# Substitutions in a minibinder against a reverse transcriptase zinc-binding domain-containing protein

The target is a reverse transcriptase zinc-binding domain-containing protein from Paniceae, or possibly one domain of it.

Target sequence: MKQIAGNISGAPTEEIAFHLFFSCTFSKSCWQAINIIRRDNLHFFQMMKRARQDFQHWFFMEVFIIATWHIWKQRNNLIFEGKRTTVGGWFSNFIDEARLQAHRIKEDKRQAFLSWADSVHLS

Starting binder sequence: MEEEGGETAARRRRRRRLEREARAAFERAAEENPDDDDAIFLVLLSFLIKYPGSSSEVIEIPYELALSILIKKRKNK

Structure prediction before any mutation:
Amino acid sequence: MKQIAGNISGAPTEEIAFHLFFSCTFSKSCWQAINIIRRDNLHFFQMMKRARQDFQHWFFMEVFIIATWHIWKQRNNLIFEGKRTTVGGWFSNFIDEARLQAHRIKEDKRQAFLSWADSVHLS
Amino acid sequence: MEEEGGETAARRRRRRRLEREARAAFERAAEENPDDDDAIFLVLLSFLIKYPGSSSEVIEIPYELALSILIKKRKNK
């Protein structure tokens, strides 16, 4: 029996969800690709506080939510379609979504978000 | 008139129920933590955990609500 959702099987819990979204190798690589470095040894709230401090842009939570959403979608593809998750696929989806959502932001603030999105690169 | 697609009607009912549930949860979080963006994220995460096998079309509702709340907050600054 495969453990598709990381090292823990069974019903979802906050601890299992935290691993799936933030601590597993795939998720960590996704966060690293957009320069959000996650520390495995911090409690969730401290991890977010540190990530917000390092990010230094007003749109941190928007980025965090979009990134987390696309990790969820990639995990669903793996669980239910057997498709391999890739950081490149995640990154393409994340960037496309971020640029789309930027148009909902007021014009005087939109350019900072778009400039950030243009500055991140998958190498 | 005959219903076209009972599955479609059931899906719309599930979507409306999820939307009501999500709005209530986000409203409660905003009331208890009015300046805390992390609370909005935690509500979203609770829905993502609860519905891991759900169609992304349905679970997209809490995601869109979370973003809408944050984007609206930026307009008020």
């Amino acid at each position: 029996m495969k453990q598709i959702a990381g090292n823990i099987s069974g019903a979802p819990t906050e601890e299992i969800a935290f691993h799936l979204f933030f601590s597993c190798t795939f998720s960590k690589s996704c966060w690293q690709a957009i320069n959000i470095i996650r520390r495995d040894n911090l409690h969730f709230f401290q991890m977010m506080k540190r990530a917000r401090q390092d990010f230094q842009h007003w749109f941190f939570m928007e980025v965090f939510i979009i990134a987390t959403w696309h990790i969820w979608k990639q995990r669903n593809n793996l669980i239910f379609e057997g498709k391999r998750t890739t950081v490149g696929g995640w990154f393409s989806n994340f960037i496309d979504e971020a640029r789309l959502q930027a148009h909902r932001i007021k014009e005087d603030k939109r350019q900072a978000f778009l400039s950030w999105a243009d500055s991140v690169h998958l190498s | 008139m005959e219903e076209e697609g009972g599955e479609t009607a059931a899906r719309r009912r599930r979507r409306r129920r999820l939307e009501r549930e999500a709005r209530a949860a986000f409203e409660r979080a905003a009331e208890e933590n009015p300046d805390d963006d992390d609370a909005i994220f935690l509500v979203l995460l609770s829905f993502l955990i609860k519905y891991p096998g759900s169609s992304s079309e349905v679970i997209e509702i809490p995601y869109e609500l979370a973003l809408s709340i944050l984007i609206k907050k930026r307009k008020n600054k």

All structures and outcomes here come from computation, and none has been measured in an experiment.

## 1. Candidate I59M

The binder substitution I59M is predicted to improve binding. Position 59, on helix 3, rests against target W69 and W72 both before and after the change. Since the partners are the same, the likely explanation is fit: methionine is longer and more flexible than branched isoleucine, and its sulfur interacts well with aromatic rings. Elsewhere, binder D38 loses contact with target M48.

This candidate becomes the reference, the best design so far, on which further substitutions are made and judged.

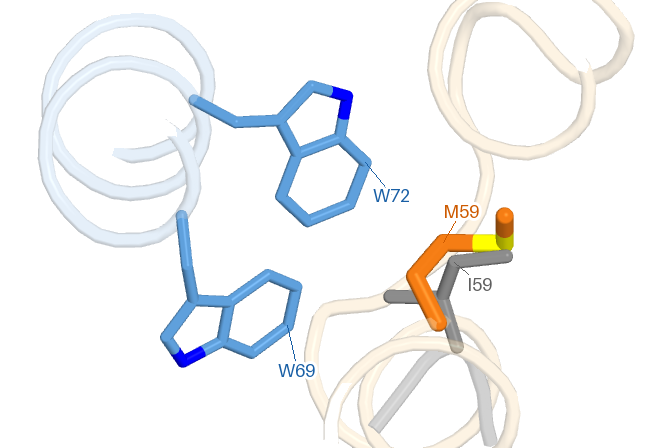
I59M beside target W69 and W72, with the old side chain in gray, the new one in orange and target residues in blue. Dashes in these pictures mark polar contacts in a single prediction; a bond that most other predictions lack is treated as absent in the text.

## 2. Candidate R74W

With R74W, the binder is expected to bind about as tightly as the reference. On helix 3, R74 lies against target W58, hydrogen-bonds to its backbone and forms a salt bridge with target E62. Tryptophan still touches W58, hydrogen-bonds to E62 and lies along target I105 and K109. The added nonpolar contact may offset the lost charge pairing. R74 stays.

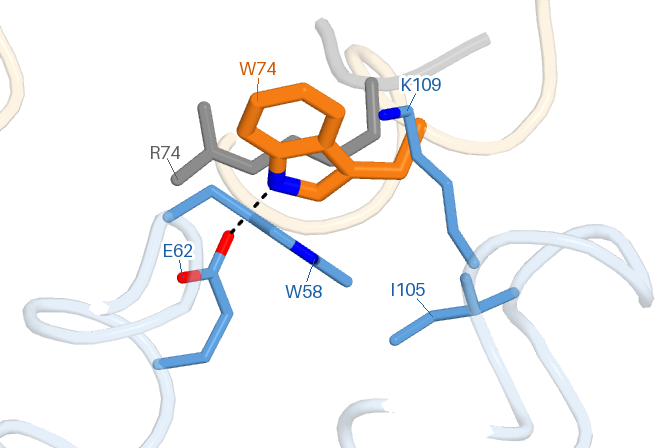
R74W with target W58, E62, I105 and K109.

## 3. Candidate S46R, I49A, S56I

For S46R, I49A and S56I together, the predicted binding outlook is neutral. On helix 2, R46 gains a salt bridge with target E14, while the small A49 still reaches target A17. On helix 3, I56 settles against target W69 and K73, which serine only grazes. These new contacts may be worth little, or may be cancelled by the smaller side chain at 49. None of the substitutions is kept.

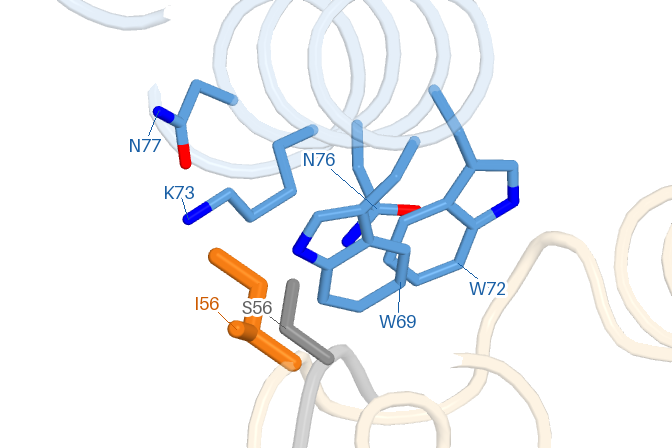
S56I with target W69, W72, K73, N76 and N77.

## 4. Candidate K50Y

Carrying K50Y, the binder is predicted to be no different in affinity from the reference. Neither lysine nor tyrosine makes a lasting contact with the target from this helix 2 position, so the aromatic ring presumably has nothing to contribute. K50 stays.

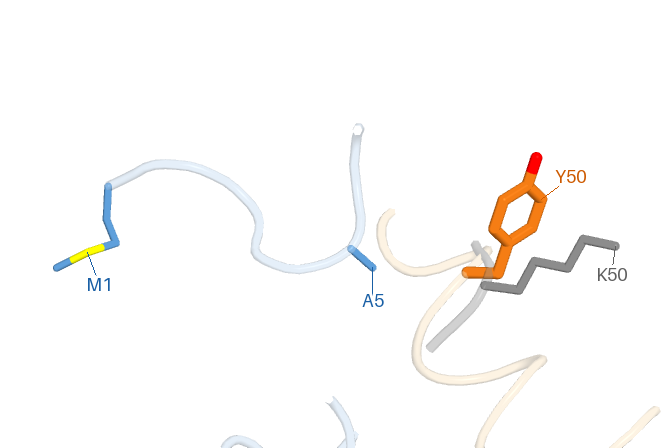
K50Y with target M1 and A5.

## 5. Candidate L70Q

L70Q is modelled as affinity-preserving. L70, on helix 3, sits against target M61 and E62. Glutamine keeps both and adds target I65, while binder D37 gains a salt bridge with target R52. The site seems to accept a polar side chain of similar size, perhaps because its surroundings are partly charged. The reference keeps L70.

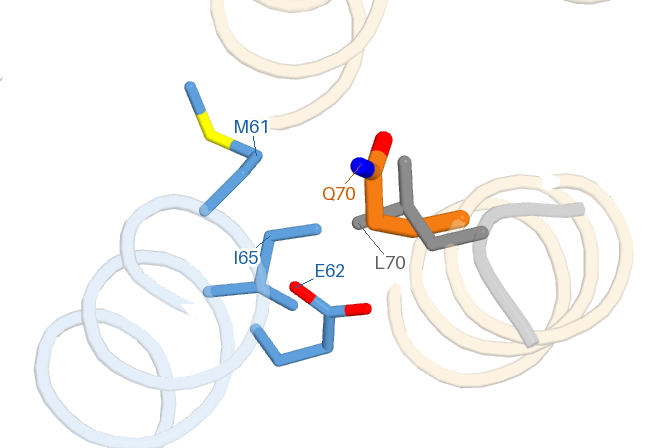
L70Q with target M61, E62 and I65.

## 6. Candidate N33H, F41Y, K77Q

Together, N33H, F41Y and K77Q are predicted to improve binding. F41, on helix 2, occupies a largely hydrophobic pocket formed by target F22, F44, M48, M61, F64, I65 and T68. Tyrosine keeps these contacts except F44 and adds a hydrogen bond to T68. On helix 3, binder L70 replaces L67 against target I65, and binder Y63 no longer rests on target E97, though their hydrogen bond persists.

The other substitutions lie in loops, where position 33 has no lasting target contact and position 77 only brushes target K109. F41Y is therefore the most plausible contributor, pairing a hydroxyl with the pocket's polar residue, but it is not tested alone. All three substitutions pass into the new reference.

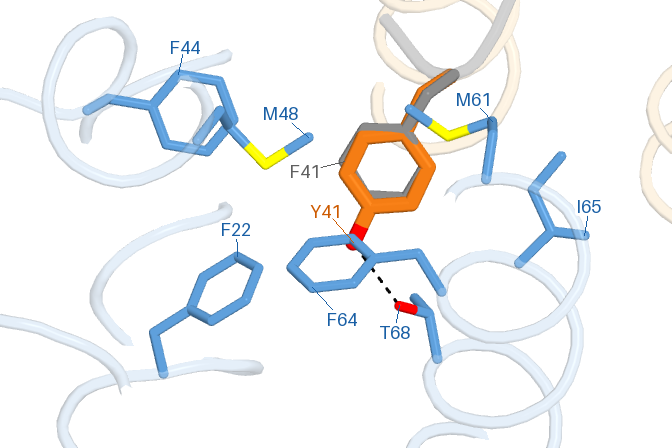
F41Y among target F22, F44, M48, M61, F64, I65 and T68.

## 7. Candidate Y41N, S56I, Y63H

With Y41N, S56I and Y63H, the binder is expected to bind far less tightly. N41 still touches target M48, M61, F64 and I65, but loses F22 and T68, including the hydrogen bond. On helix 3, H63 preserves tyrosine's contacts with target I65, W69 and E97 and adds I66. Binder I56 leans on target W69, W72 and K73.

S56I also appears in neutral candidate 3, so suspicion falls mainly on Y41N, which probably leaves the pocket underfilled and buries an amide among nonpolar groups. A cost from the other substitutions cannot be excluded. The reference stands.

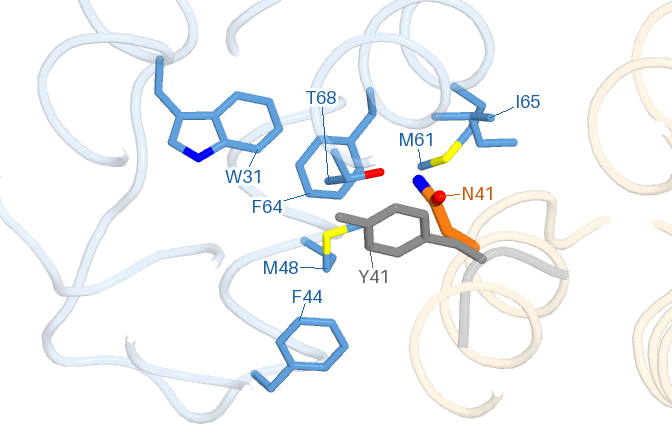
Y41N among target W31, F44, M48, M61, F64, I65 and T68.

## 8. Candidate S56A

The predicted binding outlook for S56A is neutral. Serine only skims target W69, W72 and K73, and alanine is similarly loose beside W69, W72 and N76. The serine hydroxyl thus appears to matter little to the interface. S56 stays.

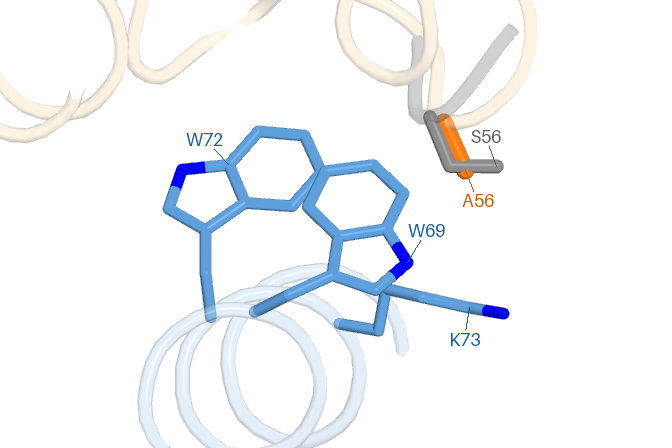
S56A with target W69, W72 and K73.

## 9. Candidate I49P

Carrying I49P, the design is predicted to be a weaker binder than the reference. In the reference, I49 covers target T13, I16 and A17. Proline gives these up and touches target W72 instead. It also lacks the backbone NH needed for helical hydrogen bonding and may distort helix 2. Because alanine is tolerated here in candidate 3, albeit alongside other substitutions, smaller size alone is probably not the explanation. I49 stays.

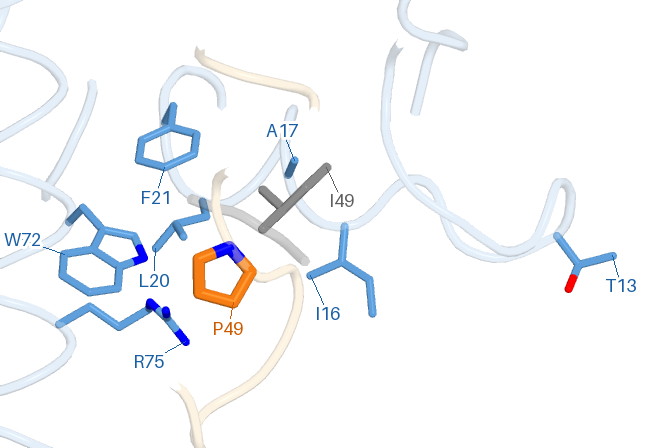
I49P with target T13, I16, A17, L20, F21, W72 and R75.

## 10. Candidate S54A

S54A is computed to preserve affinity. The loop residue S54 shares a backbone hydrogen bond with target N76, whereas alanine makes only glancing contact with target W72 and N76. Meanwhile, binder Y41 and Y63 come to rest on target F44 and E97, respectively. Either the loop bond is worth little or these small adjustments compensate. S54 stays.

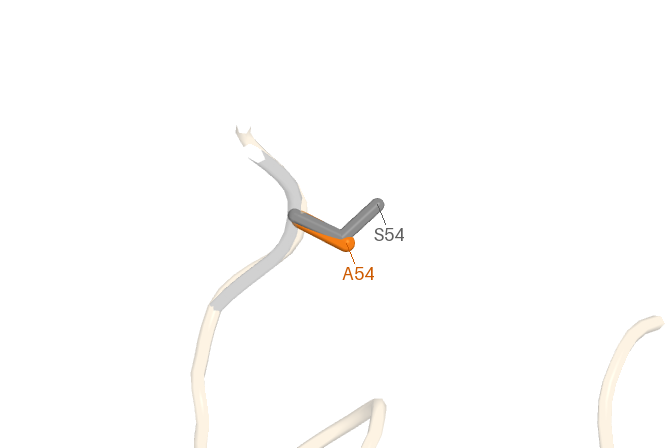
S54A, with no target residue near enough to be drawn.

## 11. Candidate I49V, E60W, L67D

The combination of I49V, E60W and L67D is predicted to weaken binding. The binder shifts on the target. V49 moves from target T13, I16 and A17 to F21 and W72. On helix 3, position 60 leaves target W69, and its new tryptophan meets target I65, I66, Q101, R104 and I105. D67 exchanges leucine's contacts with target E62, I66 and Q101 for a salt bridge with K106.

New contacts form around target F45 and K49, but binder Y41 loses target F22 and I65. Added bulk at 60 or charge at 67 may be pushing the binder out of its better seat, although the individual effects cannot be separated. Nothing is carried forward.

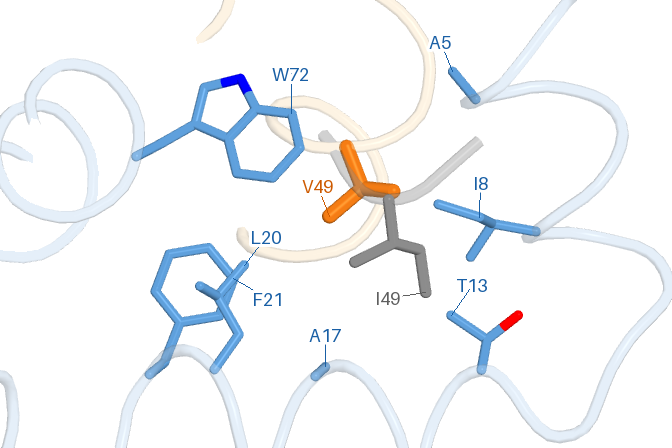
I49V with target A5, I8, T13, A17, L20, F21 and W72.

## 12. Candidate L44F

With L44F, the binder is expected to bind about as tightly as before. L44, on helix 2, touches target I65, and phenylalanine extends to target T68 and W69 as well. However, binder L48 loses its backbone hydrogen bond with target W72, and binder I49 loses target I16. The larger ring may gain locally what it costs its neighbours. L44 stays.

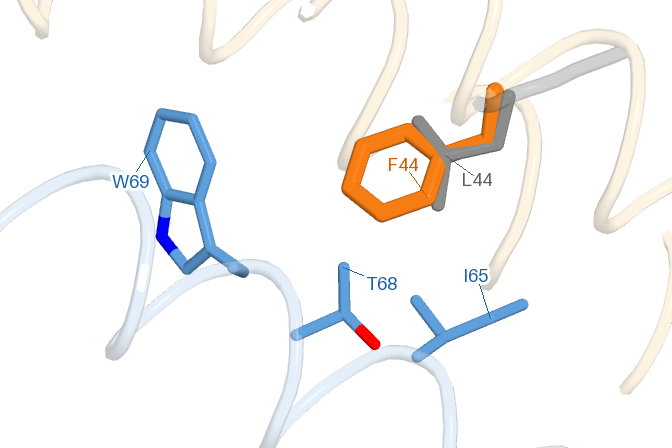
L44F with target I65, T68 and W69.

## 13. Candidate D38Y, Y51F, P52S

For D38Y, Y51F and P52S, the computed binding outlook is neutral. D38, on helix 2, forms a salt bridge with target R52. Tyrosine instead spreads across target F45, M48, K49, R52 and M61, and binder D37 takes over the salt bridge. Loop positions 51 and 52 remain at the fringe of the interface. Binder R74 now lies close to target R52, and repulsion between them may offset some of the new contact. The reference is unchanged.

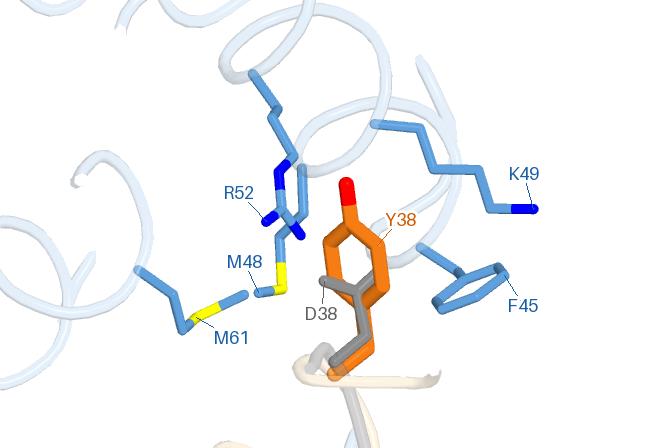
D38Y with target F45, M48, K49, R52 and M61.

## 14. Candidate L67M

Carrying L67M, the binder is predicted to match the reference in affinity. Methionine keeps leucine's contacts with target E62, I66 and Q101 and adds I65. Both side chains are nonpolar and similar in volume, so they probably fill this site about equally well. L67 stays.

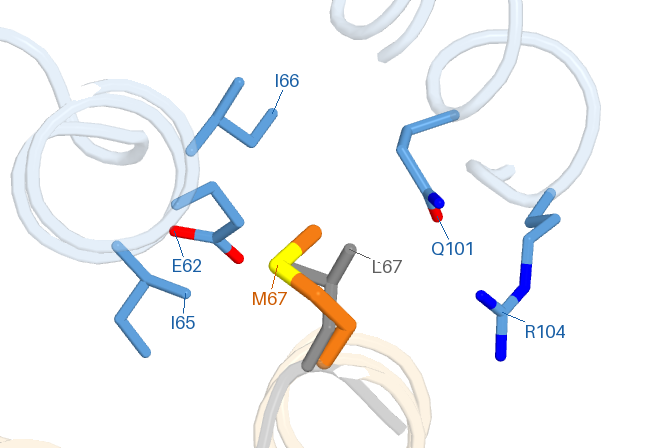
L67M with target E62, I65, I66, Q101 and R104.

## 15. Candidate S46R, S54A, Y63L

The candidate with S46R, S54A and Y63L is modelled as affinity-preserving. R46 only brushes target T13, without the salt bridge seen in candidate 3. A54 loses the backbone hydrogen bond with target N76, but binder P52 supplies one. L63 keeps target W69 while giving up I65 and the hydrogen bond to E97, and binder L67 trades target E62 and I66 for I65.

The contacts do not readily explain why these losses cost so little, but the bond to E97 appears dispensable in this combination. None of the substitutions is kept.

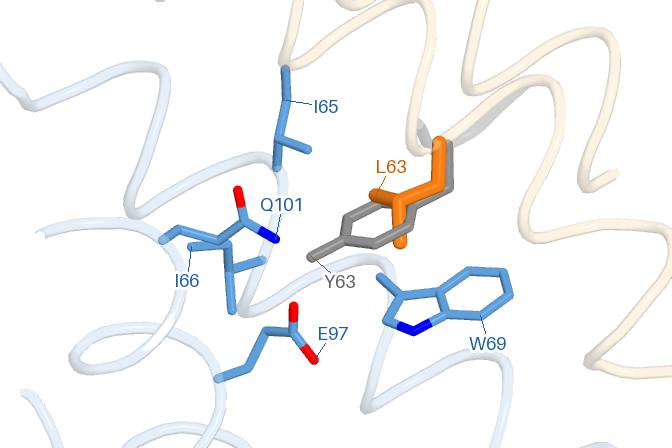
Y63L with target I65, I66, W69, E97 and Q101.

## 16. Candidate Y41W, L45I, E60M

Together, Y41W, L45I and E60M are predicted to have no clear effect on binding. W41 fills the same pocket as tyrosine, exchanging target M48 for F44, and still hydrogen-bonds to target T68. On helix 2, I45 keeps target F21 but loses F44, while on helix 3, M60 touches target W69 as glutamate does. The result fits a pocket that suits a large aromatic side chain with a hydrogen-bonding group. The reference stands.

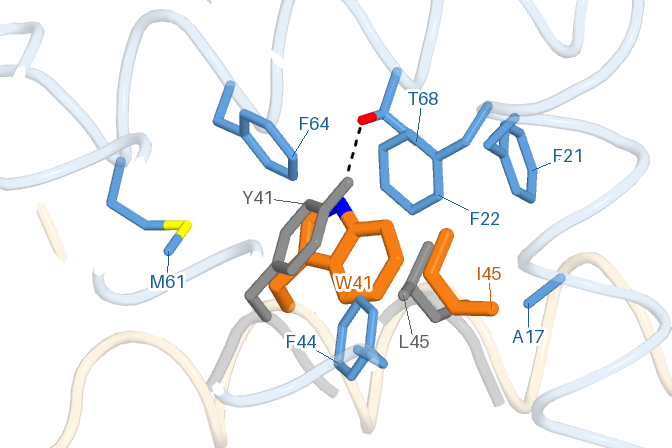
Y41W and L45I with target A17, F21, F22, F44, M61, F64 and T68.

## The final design and what the target favors

The best design is candidate 6, which carries N33H, F41Y, I59M and K77Q. It is predicted to bind more tightly than the starting binder, and its interface is modelled with confidence.

Final binder sequence: MEEEGGETAARRRRRRRLEREARAAFERAAEEHPDDDDAIYLVLLSFLIKYPGSSSEVMEIPYELALSILIKKRKNQ

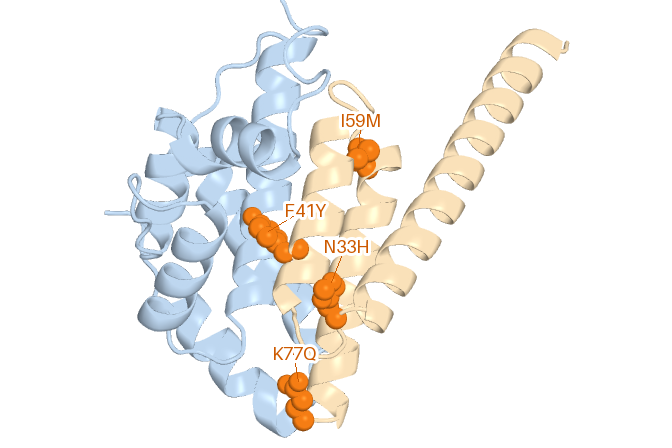
The final complex, with the target in pale blue, the binder in pale orange and side chains that differ from the start as orange spheres.

The predictions favor a largely hydrophobic face built from binder helices 2 and 3. Position 41 is best filled by an aromatic ring, apparently tyrosine or tryptophan, which can occupy the target pocket and hydrogen-bond to T68. At 59, methionine is favored over isoleucine against target W69 and W72, the only gain traced to a single substitution. Binder L44, L45, L48, I49, Y63 and L67 supply the surrounding contact, and other nonpolar side chains are tolerated at several of these positions.

Around this core, binder D38, E64 and R74 pair with target R52, R104 and E62, respectively, although aromatic replacements at 38 and 74 appear in neutral candidates. The changes tried at 46, 50, 54, 56 and 70 bring no predicted gain, even where they add contacts.

The predictions disfavor proline at position 49 in helix 2. With less certainty, because the substitutions come in groups, they also disfavor a small polar residue at 41 and the combination of a bulky residue at 60 with a negative charge at 67.